The target is a two-component response regulator from Fulvivirga, or possibly just one domain of it. Its binding site is a helical surface of hydrophobic side chains, bordered by charged and polar residues and neighboring loops.

Target sequence: MLVDDNEIDIFINQKILEFNRFAKKLLTFNSGRTALDYLGSSALEDLPEVIFLDLNMPVIDGFRFLYEFSKFPEKIKKKSSIVILTSSDNLRDKEKVKVNVDVIQFLSKPLNDQKVDKIRMMLQKV

The starting design is a helical minibinder of 90 residues: SKRETWQDIREFKMLAQKLRNQFMRIARDPADFREYRRLVREFEALVNKLERMLRNNEGTEKDIIDTMLAILQVLHNIRERVKRIKKALQ

Predicted complex (target, then binder):
């Protein structure tokens, strides 16, 4: 799942994930609200294993998204790992995210082969 | 497939045009124009390489994918330049 309000960034990162064959199915959402609604209303088998989340979104930013996600039942939260994917190099934002148990990684835009491979390996660990 | 790759090229060109339009509305500094032209030349060179590979049935599937990934990196670099200029105007 990609969650980012910017259509150009969605296109670029969607293509990078497709060319790397990262996922069988890739969902894209241009708002934090619509992504949260999908997560709250979908069957467990339809939930994504990985959410790439932008921090800088209007209305519901990435930090508000993380707060709302934290309120979901544990069975939903266990299905999805969150990767922050943002243009921000802000150390304060990185430190805020680092303490969040639902977040497995903080990455700068855009994705690349190395970043995709890193996430793939993290998801394969027992 | 070769058909899907030709479609990807069309999409890359459409995105490059959208970025050109955004850049031209906001750019003022000669240094911004020099960097933009450098990135556009890099984009064009990679697209020409990819088109040549498809026309001549040259390169492996990996070579084609690596070239497409390089194009996406250049498009991202143009996107970041536009974003920096917009922020400086605020």
């Amino acid at each position: 799942m990609l969650v980012d309000d910017n259509e150009i960034d969605i296109f670029i990162n969607q293509k990078i994930l497709e060319f790397n064959r990262f996922a069988k199915k890739l969902l894209t959402f241009n708002s934090g609200r619509t992504a949260l609604d999908y997560l709250g209303s979908s069957a467990l088998e339809d939930l994504p294993e990985v959410i790439f989340l932008d921090l800088n979104m209007p209305v519901i930013d990435g930090f508000r998204f993380l707060y709302e996600f934290s309120k979901f039942p544990e069975k939903i939260k266990k299905k999805s790992s969150i990767v922050i994917l943002t243009s921000s190099d802000n150390l304060r934002d990185k430190e805020k995210v680092k303490v969040n148990v639902d977040v497995i990684q903080f990455l700068s835009k855009p994705l690349n082969d190395q970043k995709v491979d890193k996430i793939r390996m993290m998801l394969q660990k027992v | 497939s070769k058909r899907e790759t030709w479609q990807d090229i069309r999409e890359f060109k459409m995105l490059a045009q959208k970025l050109r339009n955004q850049f031209m509305r906001i750019a003022r500094d000669p240094a911004d124009f020099r960097e933009y032209r450098r990135l556009v030349r890099e984009f064009e060179a990679l697209v020409n390489k990819l088109e040549r590979m498809l026309r001549n049935n040259e390169g492996t599937e990996k070579d084609i994918i690596d070239t497409m990934l390089a194009i996406l990196q250049v498009l991202h670099n143009i996107r970041e330049r536009v974003k920096r200029i917009k922020k400086a105007l605020q």

Every structure and binding outcome here is a computational prediction, and none comes from an assay.

The binder faces the site with helices 1 and 3. The target offers them I8, F11, I12, I16 and F19 to pack against, along with charges at E7, D9, K15, K109 and D113. Each mutant is built on the current lead, meaning the best design so far, and compared with it. All changes are in the binder.

## Mutant 1: L72E

With L72E, the binder is predicted to hold the target far less tightly. The original leucine, on helix 3, nestles among the target's I12, K15, I16 and F19. With glutamate there, no reliable bound arrangement emerges. The likely reason is the cost of burying a charge among mostly greasy neighbors. The starting design remains the current lead.

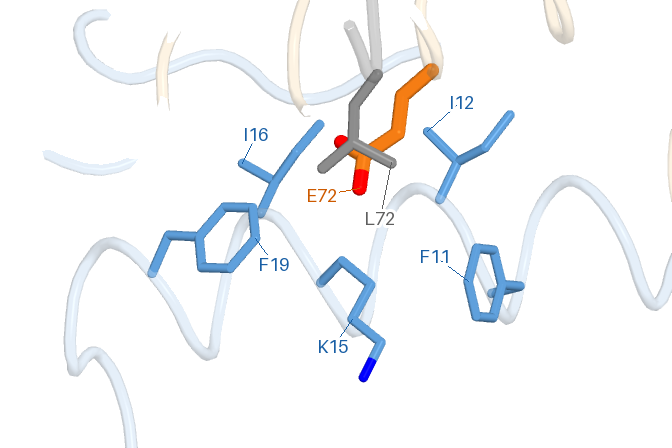
L72E beside target F11, I12, K15, I16 and F19, with the old side chain gray, the new one orange and target residues blue. Here and below, any dashes link polar atoms that lie close in one sampled model; the text follows the consensus of the predictions, so the two can differ.

## Mutant 2: L15Q

Adding L15Q is expected to tighten binding. On helix 1, leucine touches the target's I8, F11 and I12, while glutamine keeps only F11. Elsewhere, though, binder L72 gains target F11 and binder L75 gains target I12, so the change may let helix 3 settle more closely. L15Q is carried forward.

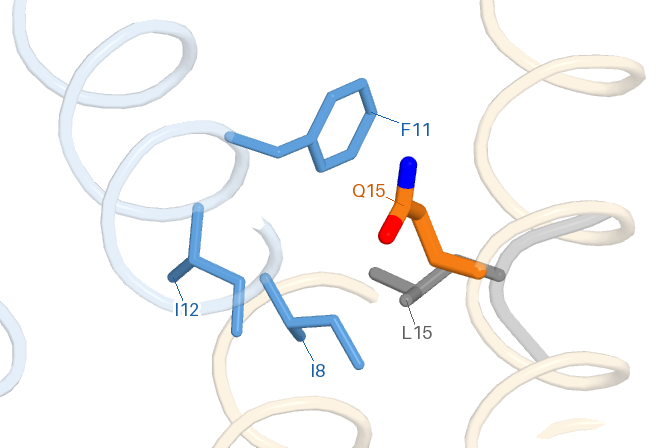
L15Q with target I8, F11 and I12.

## Mutant 3: F12I and R41K

Think of F12I with R41K as a downgrade to predicted binding. Binder F12 spans the target's F11 and F19, but isoleucine reaches only F11, and binder L72 loses its own contact with that ring. Position 41, on helix 2, has no lasting target contact either way. Lost packing is the likelier cause, though the pairing leaves that open. Neither change stays.

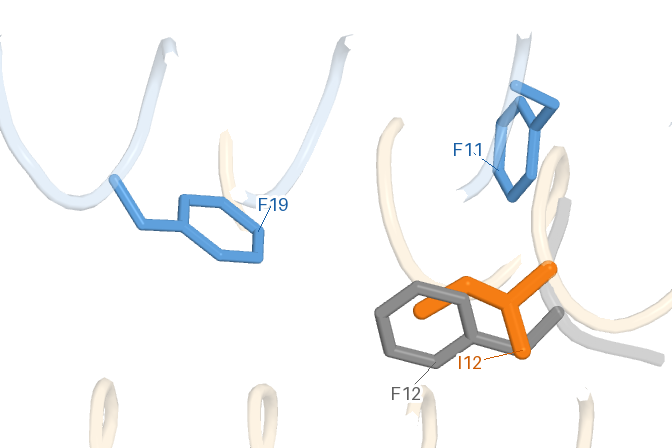
F12I with target F11 and F19.

## Mutant 4: E11L

With E11L, the modelled complex seems about as tightly bound. Binder E11 lies against target F11 and forms a salt bridge with target K15. Leucine keeps the packing and gives up the bridge, which suggests that this charge pair is dispensable. The current lead keeps its glutamate.

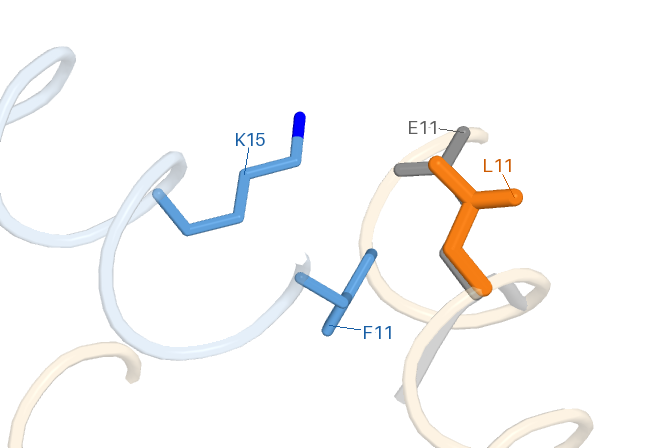
E11L with target F11 and K15.

## Mutant 5: E11F

Relative to the current lead, E11F makes a far poorer predicted binder. Where glutamate meets target F11 and K15, the new ring has no trustworthy contacts to inspect, because the binder's placement becomes uncertain. Since leucine is tolerated, bulk or shape is a more plausible problem than lost charge. The change is dropped.

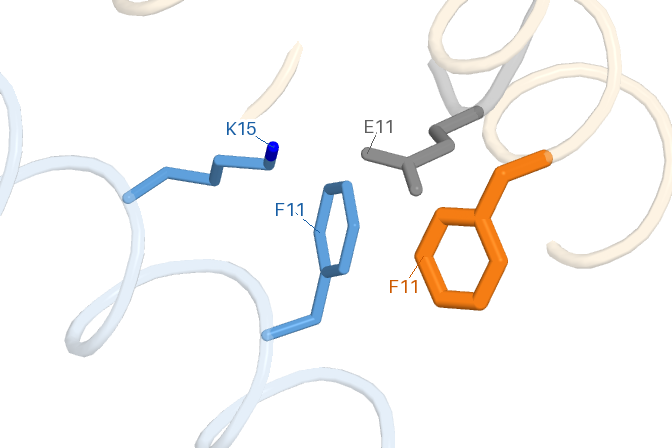
E11F with target F11 and K15.

## Mutant 6: Q15M and R79M

For the Q15M and R79M mutant, the computed interface binds much as before. Position 15 still touches target F11. At 79, methionine lies against target I8 and D9 but loses arginine's hydrogen bond to N6 and salt bridge with D9. Binder K83 now pairs with D9, perhaps compensating, although it also nears the positive target K109, and binder L75 leaves target I12. Neither change is kept.

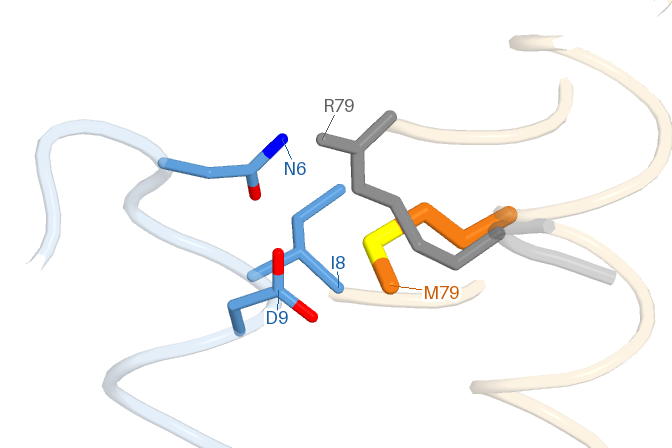
R79M with target N6, I8 and D9.

## Mutant 7: I65H

With I65H, the binder is predicted to grip the target more tightly. Isoleucine at this helix 3 position only grazes target F19. Histidine rests against both F19 and D113 and hydrogen bonds to D113. A polar ring seems well suited to this boundary between aromatic and acidic residues, even though binder L69 loses target I16. I65H joins L15Q in the current lead.

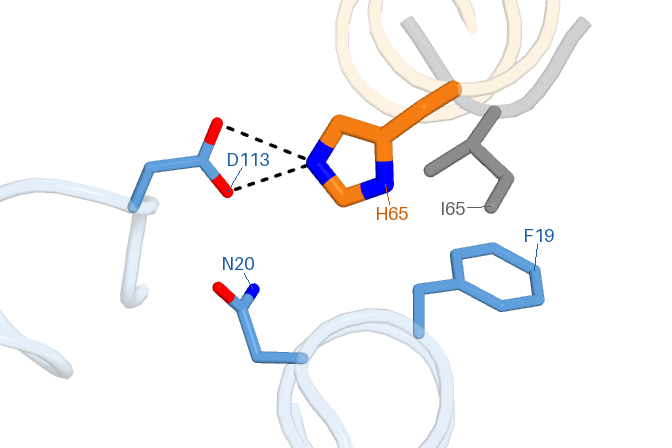
I65H with target F19, N20 and D113.

## Mutant 8: L69M and R79F

Adding L69M and R79F should leave predicted binding about the same. Position 69 trades target F19 for I16 and N112. Phenylalanine at 79 covers target N6, I8 and D9 as arginine does, but without the hydrogen bond or salt bridge. The changes could each be neutral or could offset one another. The current lead stands.

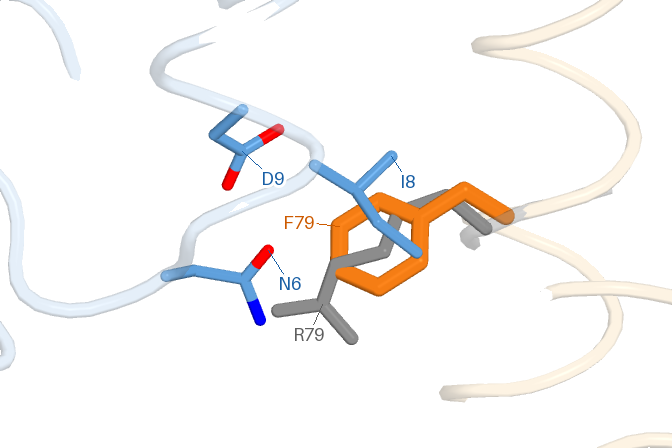
R79F with target N6, I8 and D9.

## Mutant 9: Q73Y and R79Y

Think of Q73Y with R79Y as a step down in modelled binding. Binder Q73 sits against target P110, which tyrosine hardly reaches. At 79, tyrosine preserves the packing and the hydrogen bond to target N6 but loses the salt bridge with D9. Other mutants shed that bridge without penalty, so suspicion leans toward Q73Y, though neither change is tested alone. Both are discarded.

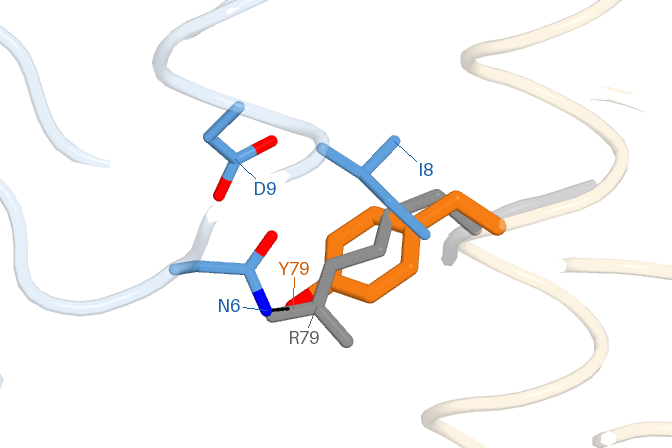
R79Y with target N6, I8 and D9.

## Mutant 10: E11D

With E11D, the complex is predicted to hold together about as well. Aspartate retains the negative charge and the contact with target F11, but it is one carbon shorter and the bridge to target K15 disappears. Once again that bridge looks optional. The change is not adopted.

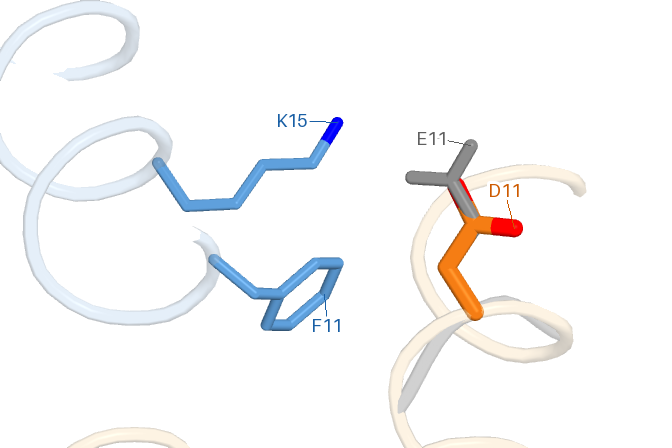
E11D with target F11 and K15.

## Mutant 11: F12L

Compared with the current lead, F12L is expected to give a poorer binder. Like isoleucine earlier, leucine keeps target F11 and misses F19. Binder L72 also loses target F11, while binder L75 picks it up. This time the change is isolated, which strengthens the case that position 12 needs the reach of its aromatic ring. Phenylalanine stays.

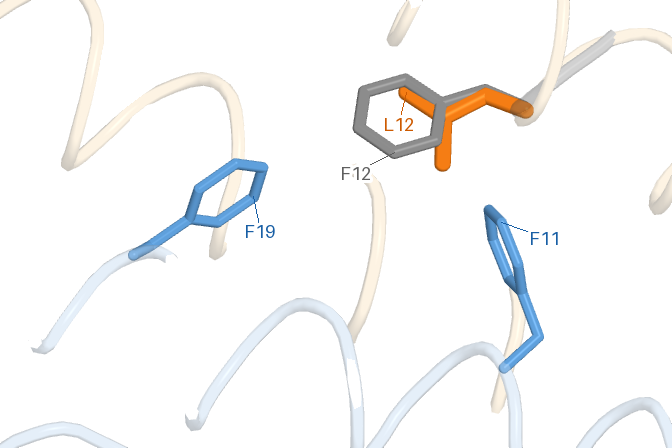
F12L with target F11 and F19.

## Mutant 12: R79H

For the R79H mutant, the modelled interface binds about equally well. Histidine hydrogen bonds to target N6 and D9 and touches I8. The salt bridge with D9 passes to binder K83, but like charges also draw near: binder E80 to target D9, and K83 to target K109. These gains and losses may cancel, and the current lead is unchanged.

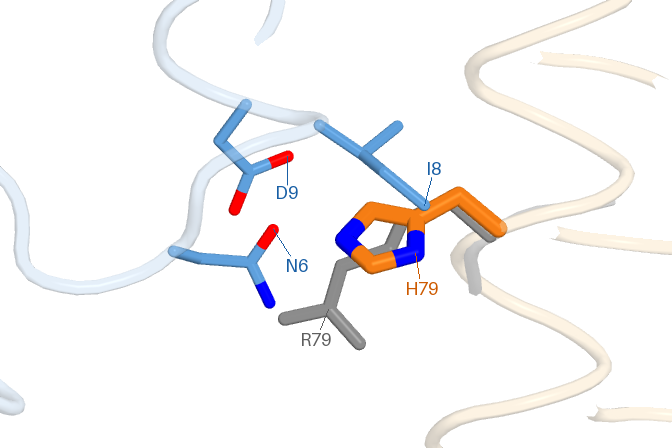
R79H with target N6, I8 and D9.

## Mutant 13: L69M and R79L

With L69M and R79L, the binder is predicted to bind more tightly. Methionine again exchanges target F19 for I16 and N112, and leucine fits against target N6, I8 and D9. Binder K83 gives up its hydrogen bond to target S87 and takes over the D9 salt bridge, with the same like-charge neighbors seen for R79H.

Mutant 8 differs only in having phenylalanine at 79, so leucine appears the better fit alongside M69. Whether M69 itself helps is unresolved. Both changes are carried forward.

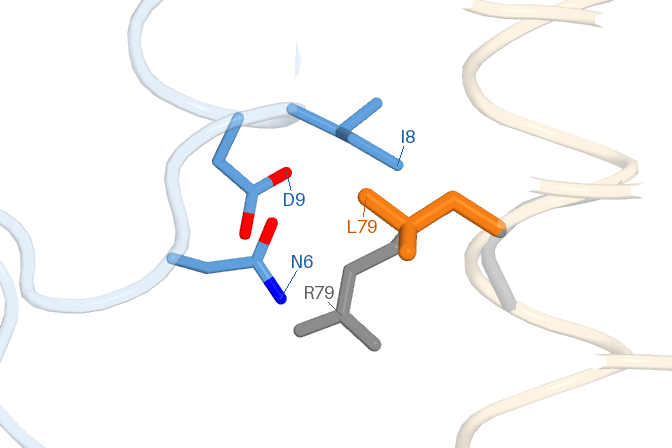
R79L with target N6, I8 and D9.

## Mutant 14: Q15N and M68L

Adding Q15N and M68L is expected to make little difference to binding. Both changes conserve their chemistry and their partners, with position 15 on target F11 and position 68 on target F19. Binder L72 slips off target F11 with no evident net cost. Neither change is retained.

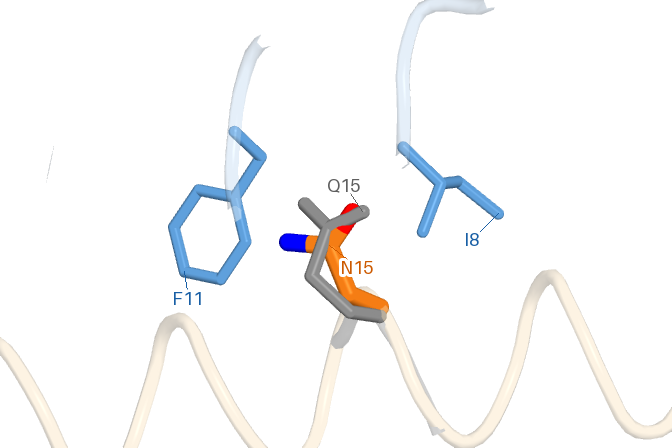
Q15N with target I8 and F11.

## Mutant 15: Q22G

Think of Q22G as neutral for predicted binding. Glutamine, on helix 1, only brushes target I8, and glycine makes no persistent contact. Binder L72 again loses target F11. Position 22 seems too peripheral to matter much, and the current lead keeps its glutamine.

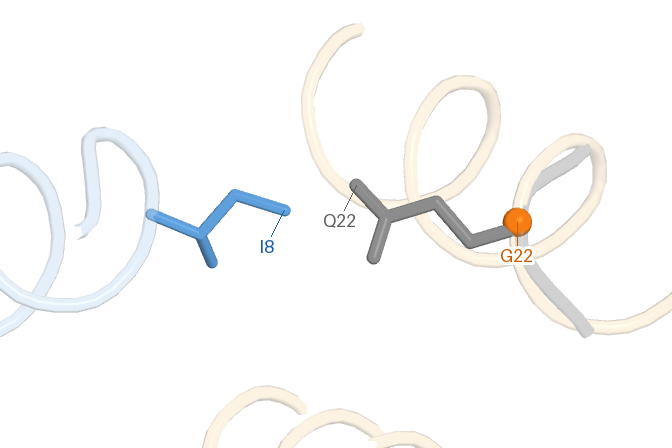
Q22G with target I8.

## Mutant 16: M68K

With M68K, the computed complex seems about as tightly bound. Lysine leans on target F19 just as methionine does. Its long hydrocarbon stem can probably supply the packing while its charged tip stays in water. The change is not taken up.

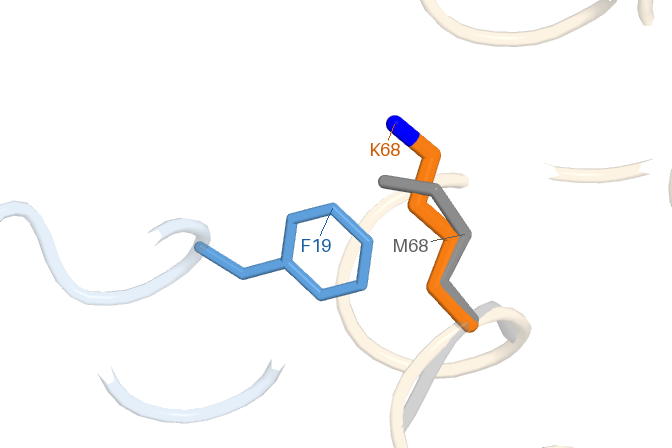
M68K with target F19.

## Mutant 17: M69E and L72F

Relative to the current lead, M69E with L72F makes a far poorer predicted binder. Glutamate at 69 loses target I16 and, despite a hydrogen bond to the backbone of D113, sits near that residue's negative charge. Phenylalanine at 72 keeps target I12, K15, I16 and F19 but loses F11.

The disruption spreads: binder D8 and F12 come off target F19, and binder L75 comes off target I12. Charge repulsion, a ring that props the interface open, or both could be responsible. Neither change is kept.

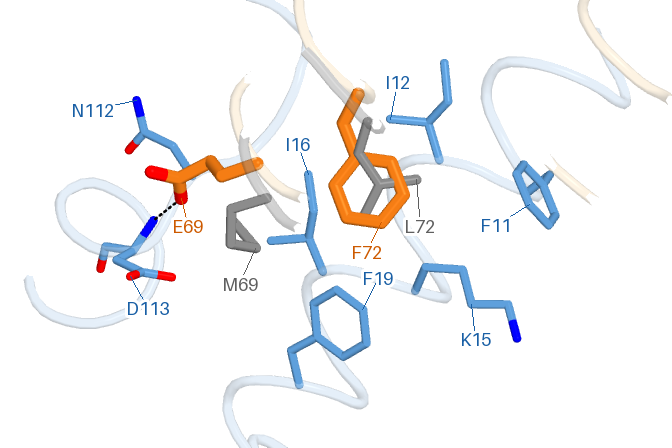
L72F and M69E with target F11, I12, K15, I16, F19, N112 and D113.

## What this target wants

The best design overall is mutant 13, which carries L15Q, I65H, L69M and R79L. Its interface is modelled with confidence, and its predicted binding is far better than that of the starting design.

Final sequence: SKRETWQDIREFKMQAQKLRNQFMRIARDPADFREYRRLVREFEALVNKLERMLRNNEGTEKDIHDTMMAILQVLHNILERVKRIKKALQ

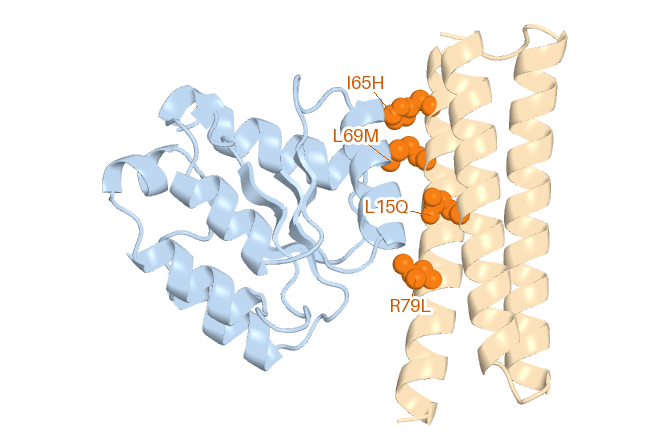
The final complex, with the target pale blue, the binder pale orange and side chains that differ from the start as orange spheres.

The predictions favor a hydrophobic center, with binder L72 seated among target F11, I12, K15, I16 and F19, and an aromatic binder F12 spanning target F11 and F19. Beside it, binder position 15 does better with glutamine than leucine, while methionine and asparagine appear tolerated in paired changes.

Along helix 3, they favor histidine at 65, where it can meet both target F19 and D113, and the combination of methionine at 69 with leucine at 79. Position 79 does not seem to need a positive charge. Binder D8 and K18 form salt bridges with target K15 and E7, respectively, and binder H76 hydrogen bonds to the backbone of target K109, but no mutant tests their importance.

There is room to vary binder positions 22 and 68, and position 11 accepts leucine or aspartate. The predictions argue against glutamate at 72, phenylalanine at 11 and smaller aliphatic side chains at 12, as well as the pairs Q73Y with R79Y and M69E with L72F.